Interviewer: A tryptophan sits on a strand in the middle of this site on Hcp1, a type VI secretion system effector from Burkholderiales. The target sequence is: MSDHTVITMKMDGIPGDSLIAGATDHVDILSFAYSASIPIDGRGPGLSGSGATYVSPISLHKKQCKASAPAEKQFYEGKPIKTVEIHEYKADGEAQPKPFMKITLTNARIWQYQISPGGVEDFSMTFESVKREYFKQNTETSALEPAGNVTFDILTKKVS

The starting design, a 63-residue minibinder, is: SEERREIIEFFQRYLDKLDSSEKRALANADSEEEREEDRRWFERMRSQYREKMQANLEAADAQ

How do they meet?

Designer: All structures and binding effects here are computed, and none is measured. The binder's two helices cover that tryptophan, Trp111, and reach the target's Tyr54 on a loop. Acidic binder residues pair with the target's Lys79, Arg109 and Lys157. Each round makes swaps in the reference, the best binder so far.

Interviewer: What does Tyr49His do?

Designer: It is predicted to bind far worse. The binder's Tyr49, on helix 2, packs against the target's Pro57 and Trp111 and hydrogen-bonds to Thr126. With histidine, no reliable complex emerges, perhaps because the smaller, more polar ring fills that space poorly.

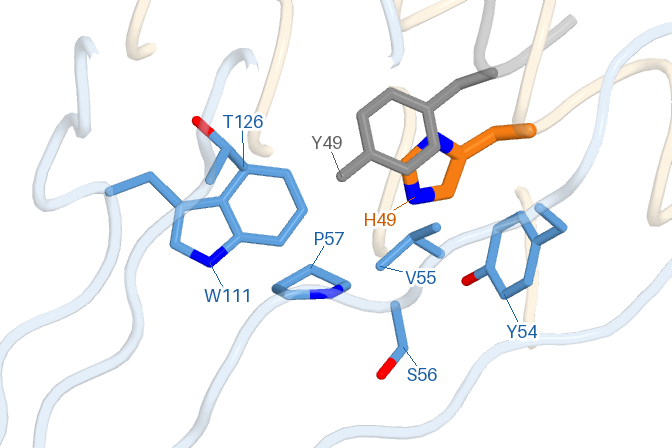
Tyr49His near the target's Pro57, Trp111 and Thr126, with the old side chain gray, the new one orange and target residues blue. Here and below, any dashes link polar atoms that lie close in one sampled model; a bond that most other predictions lack is treated as absent in the text.

Interviewer: And Phe10Lys + Lys17Phe + Lys52His?

Designer: Far inferior by the score. In the reference, Phe10 grazes the target's Tyr54, Lys52 rests on it, and Lys17 lies against the target's Trp111 and Gln112. The variant has no convincing placement, and the three swaps cannot be judged separately.

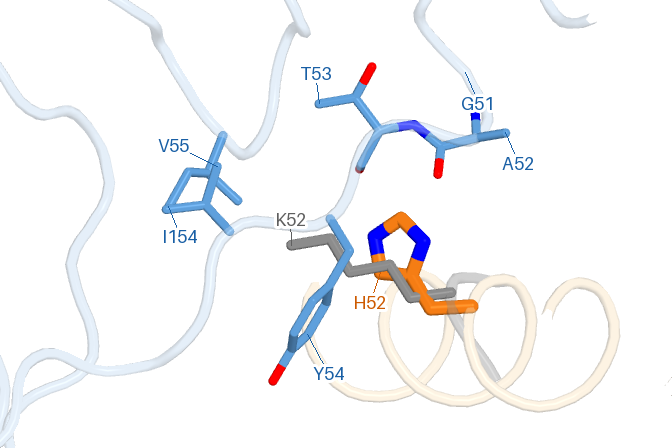
Lys52His near the target's Thr53, Tyr54 and Ile154.

Interviewer: What about Phe10His + Tyr14Asn + Lys17Leu, all on helix 1?

Designer: This one is predicted to bind better and becomes the reference. His10 packs on the target's Tyr54, and both it and Asn14 hydrogen-bond to that residue. Asn14 keeps the tyrosine's contact with the target's Trp111 but loses Pro57, while Leu17 covers the same residues as the lysine. Elsewhere, the binder's Met45 reaches the target's Leu155, its Arg44 loses a salt bridge to Glu128, and its Lys52 comes near the like-charged Lys157. The new hydrogen bonds may help, but no swap is isolated.

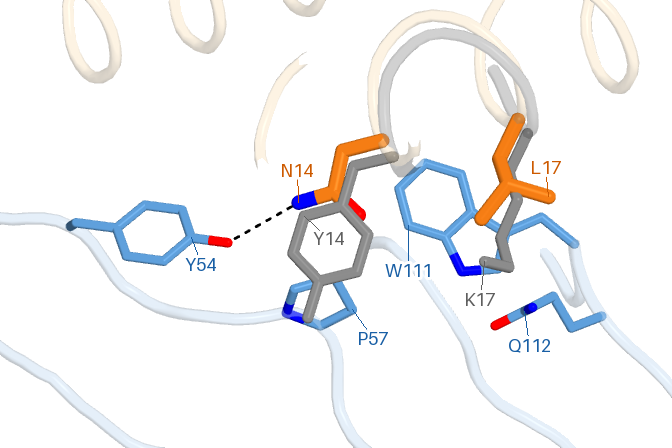
Tyr14Asn + Lys17Leu beside the target's Tyr54, Pro57, Trp111 and Gln112.

Interviewer: How does Leu17Phe fare?

Designer: Predicted binding is much worse. Leucine sits against the target's Trp111 and Gln112, whereas phenylalanine leaves no dependable pose, as in the earlier combination containing it. Lysine and leucine both fit, so a rigid ring is probably too bulky here.

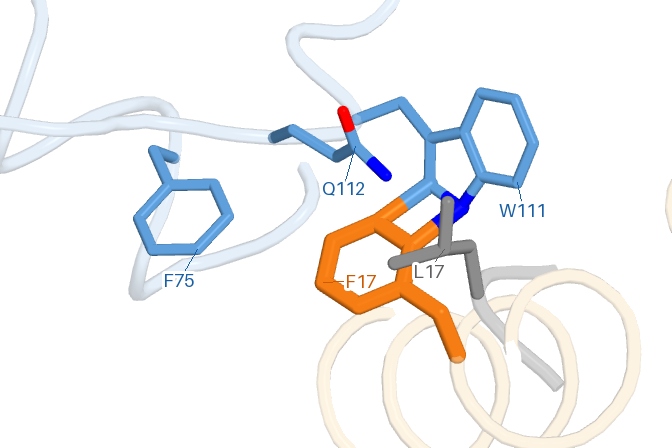
Leu17Phe with the target's Phe75, Trp111 and Gln112.

Interviewer: Lys52Arg, on helix 2?

Designer: The score is about level, so lysine stays. Arginine still packs on the target's Thr53 and Tyr54, trading contact with Ala52 for a hydrogen bond to the Thr53 backbone. Its positive charge remains near the target's Lys157.

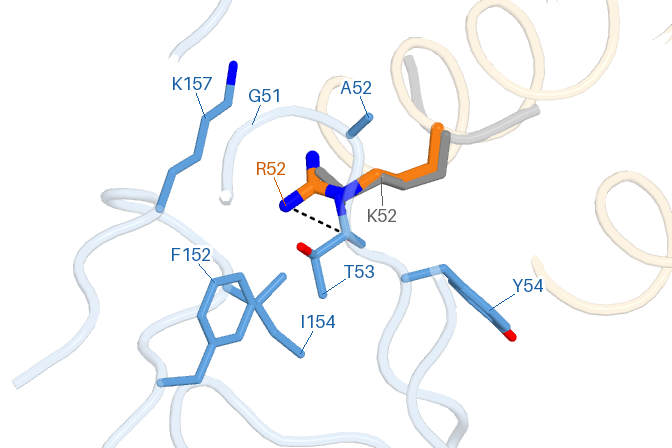
Lys52Arg among the target's Thr53, Tyr54 and Lys157.

Interviewer: What happens with Phe11Leu?

Designer: It is predicted to bind much worse. Phe11, on helix 1, packs on the target's Tyr54, but leucine makes no lasting contact. The binder's His10, Trp41 and Tyr49 also lose their hydrogen bonds to the target, suggesting that this ring helps seat the whole binder.

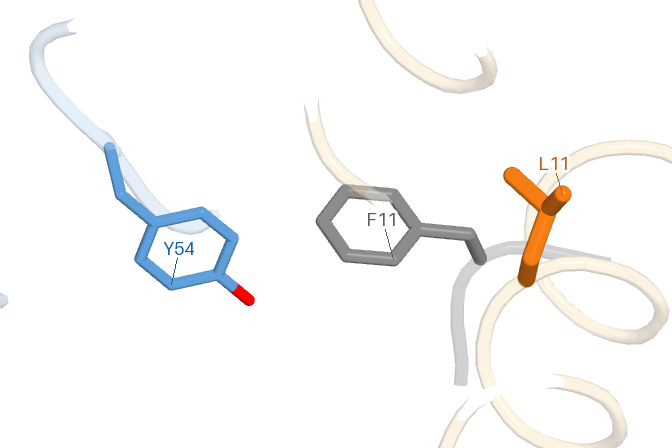
Phe11Leu next to the target's Tyr54.

Interviewer: And Phe11Trp?

Designer: Inferior by the score, though less severely. Tryptophan still meets the target's Tyr54, but the binder's Asn14 and Lys52 lose their contacts with it. The larger ring may displace its neighbours.

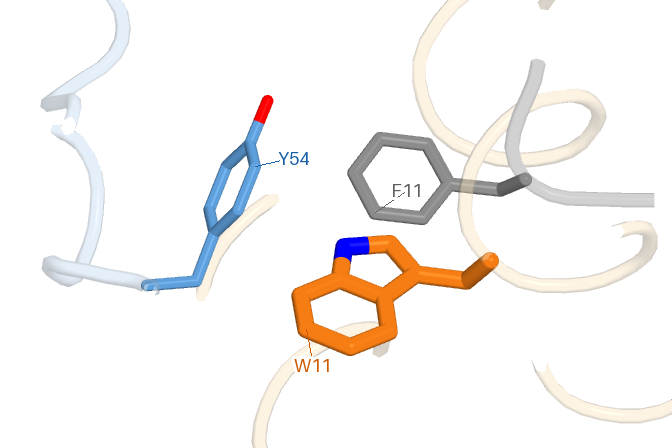
Phe11Trp next to the target's Tyr54.

Interviewer: What comes of Met45Val + Lys52Ile + Glu58Tyr?

Designer: A design predicted to bind far worse. Val45 keeps the target's Leu155 but loses Ile154, and Ile52 keeps only Tyr54. Tyr58 finds the target's Arg43, where glutamate had no steady partner, while the binder's Ala59 leaves Pro39. The shorter side chains may lack reach, though the blame cannot be divided.

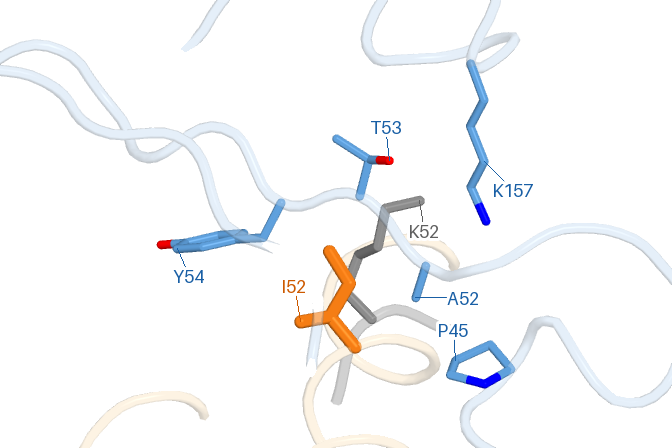
Lys52Ile near the target's Ala52, Thr53, Tyr54 and Lys157.

Interviewer: How about Lys52Trp?

Designer: It is superior by the score and becomes the reference. Tryptophan keeps the lysine's packing on the target's Ala52, Thr53 and Tyr54, adds Ile154, and hydrogen-bonds to the backbone at Gly51 and Thr53. The charge near the target's Lys157 is gone too. A broad, neutral ring with a hydrogen-bond donor seems to suit this loop, even though the binder's Asn14 and Tyr49 lose their hydrogen bonds.

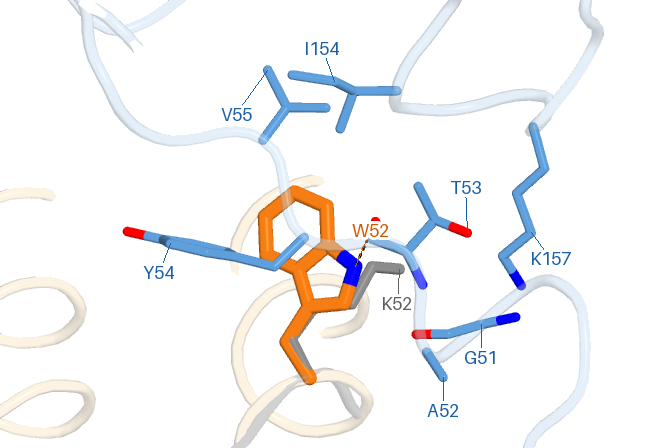
Lys52Trp with the target's Gly51, Thr53, Tyr54 and Ile154.

Interviewer: Glu58Pro?

Designer: Predicted binding is essentially unchanged, and the swap is not kept. Neither side chain holds on to the target. Proline can disrupt a helix, and the binder's Ala59 does lose the target's Pro39, but this late in helix 2 that appears tolerable.

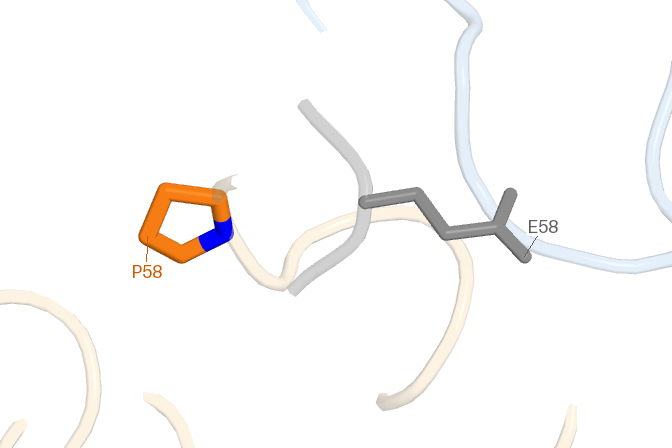
Glu58Pro, with the old binder laid onto the new pose and no target residue close enough to draw.

Interviewer: And Lys23Ala?

Designer: Roughly a tie by the score, so the reference stands. This helix 1 position has no stable contact with the target before or after.

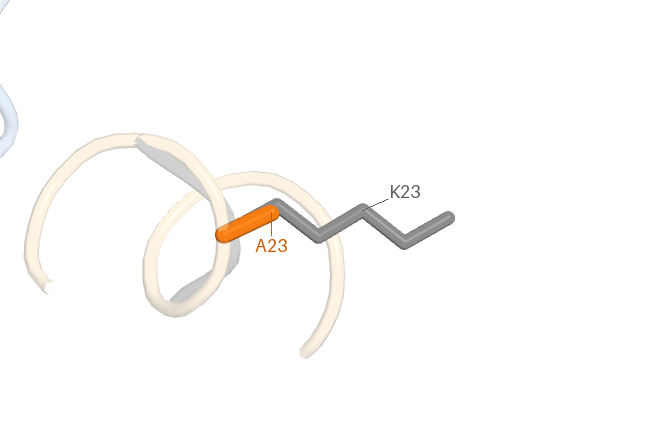
Lys23Ala, with no target residue close enough to draw.

Interviewer: What of Glu34Tyr + Phe42Tyr + Trp52Leu?

Designer: That is predicted to bind far worse. The swaps alter a salt bridge to the target's Lys79, a ring packed on its Arg109, and the tryptophan against its Tyr54 loop. No trustworthy pose results, and any of them could be responsible.

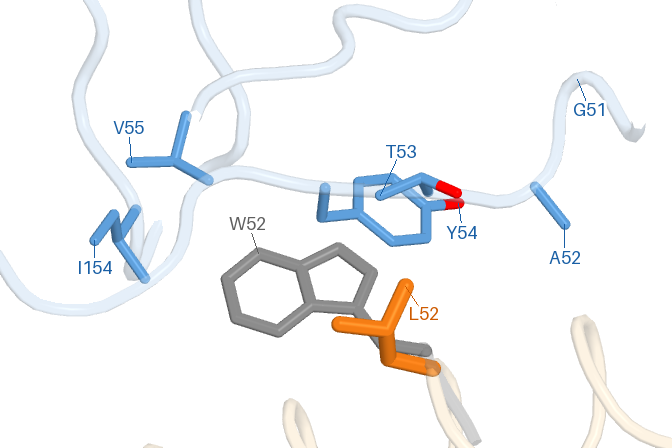
Trp52Leu near the target's Thr53, Tyr54 and Ile154.

Interviewer: Asn28Gln, at the end of helix 1?

Designer: It comes out inferior by the score. Both residues pack on the target's Glu77 and hydrogen-bond through their backbone to Lys79, so the contacts do not explain the drop.

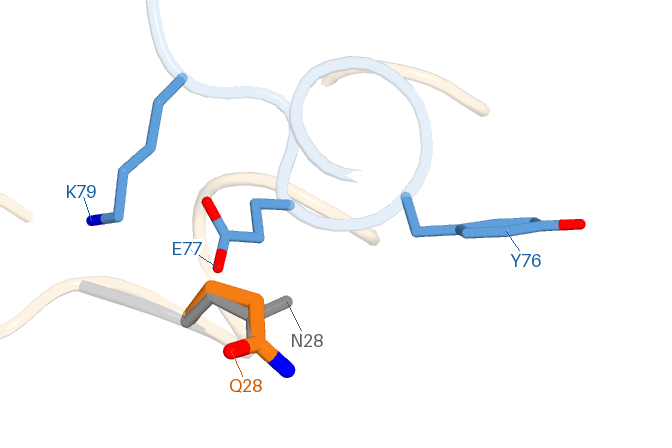
Asn28Gln beside the target's Tyr76, Glu77 and Lys79.

Interviewer: What does Asn56Phe do?

Designer: It is predicted to bind better, giving a new reference. On helix 2, asparagine touches only the target's Pro39, while phenylalanine spans Ile38, Pro39 and Tyr54, a largely nonpolar surface that plausibly suits a ring. The binder's His10 also regains packing on Tyr54, although its Trp52 loses the target's Ala52.

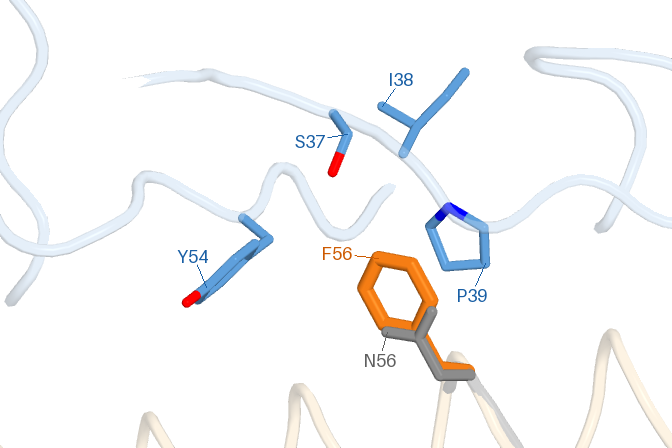
Asn56Phe with the target's Ile38, Pro39 and Tyr54.

Interviewer: And Ser21Met + Trp52Gln + Phe56Asn?

Designer: Far inferior by the score. Met21 packs on the target's Arg109 and Trp111, which serine only brushes. Gln52 still touches the target's Tyr54 but loses Ile154 and the backbone hydrogen bond, and Asn56 has no steady partner. Removing two rings that each helped alone probably hurts, but the methionine may contribute.

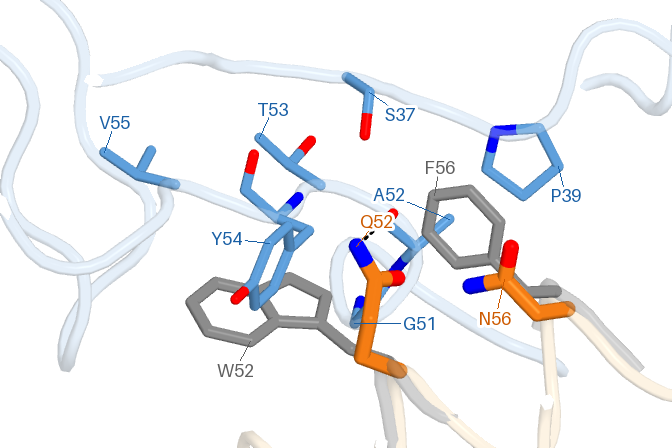
Trp52Gln + Phe56Asn near the target's Pro39, Ala52 and Tyr54.

Interviewer: How does Phe11Ile + Glu34Arg + Phe56Trp turn out?

Designer: Predicted binding is worse. Ile11 still packs on the target's Tyr54, and Trp56 adds Ser37 to the phenylalanine's contacts. Arg34, however, gives up the salt bridge to the target's Lys79 and sits near the positive Arg109. The binder's Asn28 and Asp30 lose their bonds to Lys79 too. The charge reversal is a likely cause, though it is not isolated.

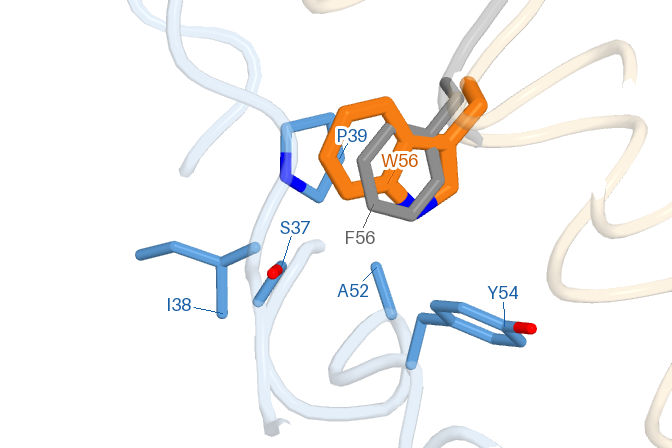
Phe56Trp with the target's Ser37, Ile38, Pro39 and Tyr54.

Interviewer: Ser21Trp, on helix 1?

Designer: It is predicted to bind far worse. Serine scarcely meets the target's Gly78, Arg109 and Trp111, while tryptophan presses on all of them and on Ile110. The binder's Tyr49 gains the target's Trp111, but its Gln48 loses Ile154. Bulk here may wedge the partners apart, which would also fit the methionine variant.

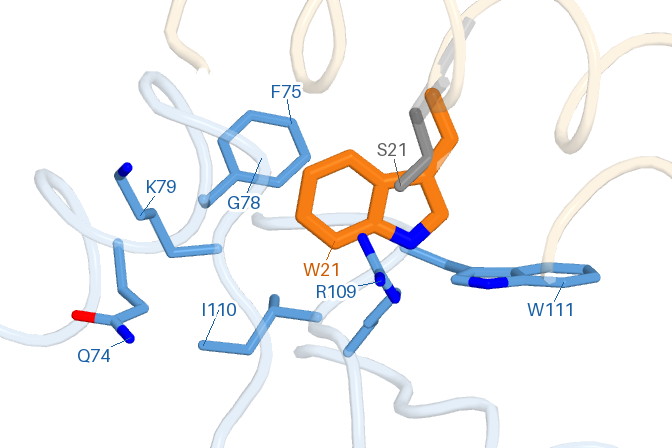
Ser21Trp among the target's Gly78, Arg109, Ile110 and Trp111.

Interviewer: And Ala62Gln?

Designer: The score hardly moves, so alanine stays. At the tip of helix 2, alanine packs on the target's Asp41, while glutamine only skims Asp41 and Gly42.

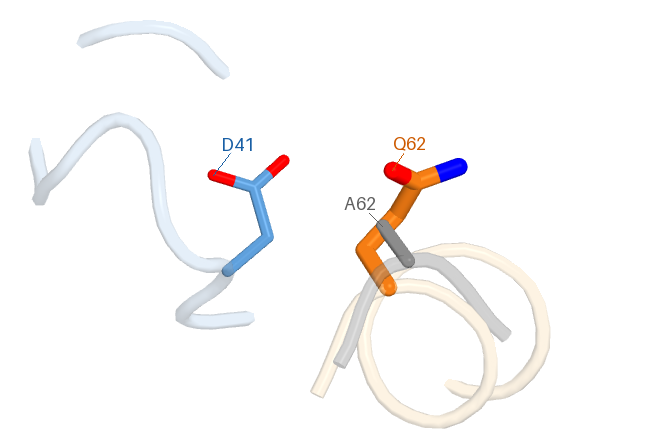
Ala62Gln beside the target's Asp41.

Interviewer: Which design is best overall?

Designer: The one carrying Phe10His + Tyr14Asn + Lys17Leu + Lys52Trp + Asn56Phe. It is far superior to the start by the score, with a confidently predicted interface. Its sequence is: SEERREIIEHFQRNLDLLDSSEKRALANADSEEEREEDRRWFERMRSQYREWMQAFLEAADAQ

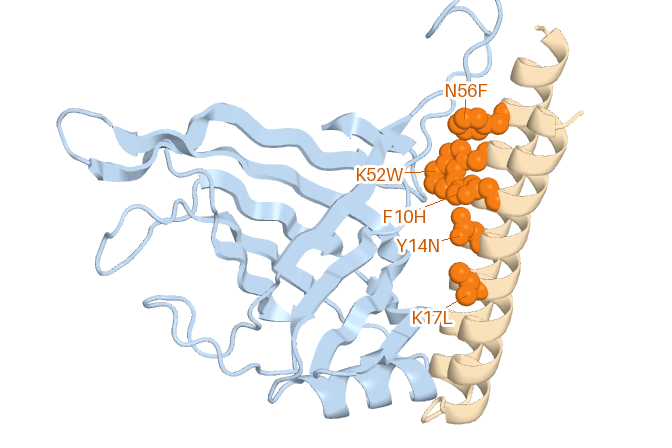
The whole final complex, with the target pale blue, the binder pale orange and the side chains that differ from the start as orange spheres.

Interviewer: So what does this target want from a binder?

Designer: The predictions favor rings around the target's Tyr54: phenylalanine at binder position 11, tryptophan at 52 and phenylalanine at 56, which also covers the target's Ile38 and Pro39. His10 adds a hydrogen bond there. Over the target's Trp111, they favor moderate side chains such as Asn14 and Leu17, with a small residue at 21. The binder's Asp30, Glu34, Asp38 and Glu51 supply negative charge for the target's Lys79, Arg109 and Lys157, and its Met45 covers Ile154 and Leu155.

Binder positions 23, 58 and 62 tolerate the swaps tried. The predictions argue against histidine at 49, glutamine at 28, leucine or tryptophan at 11, phenylalanine at 17, bulk at 21 and, less certainly, a positive charge at 34.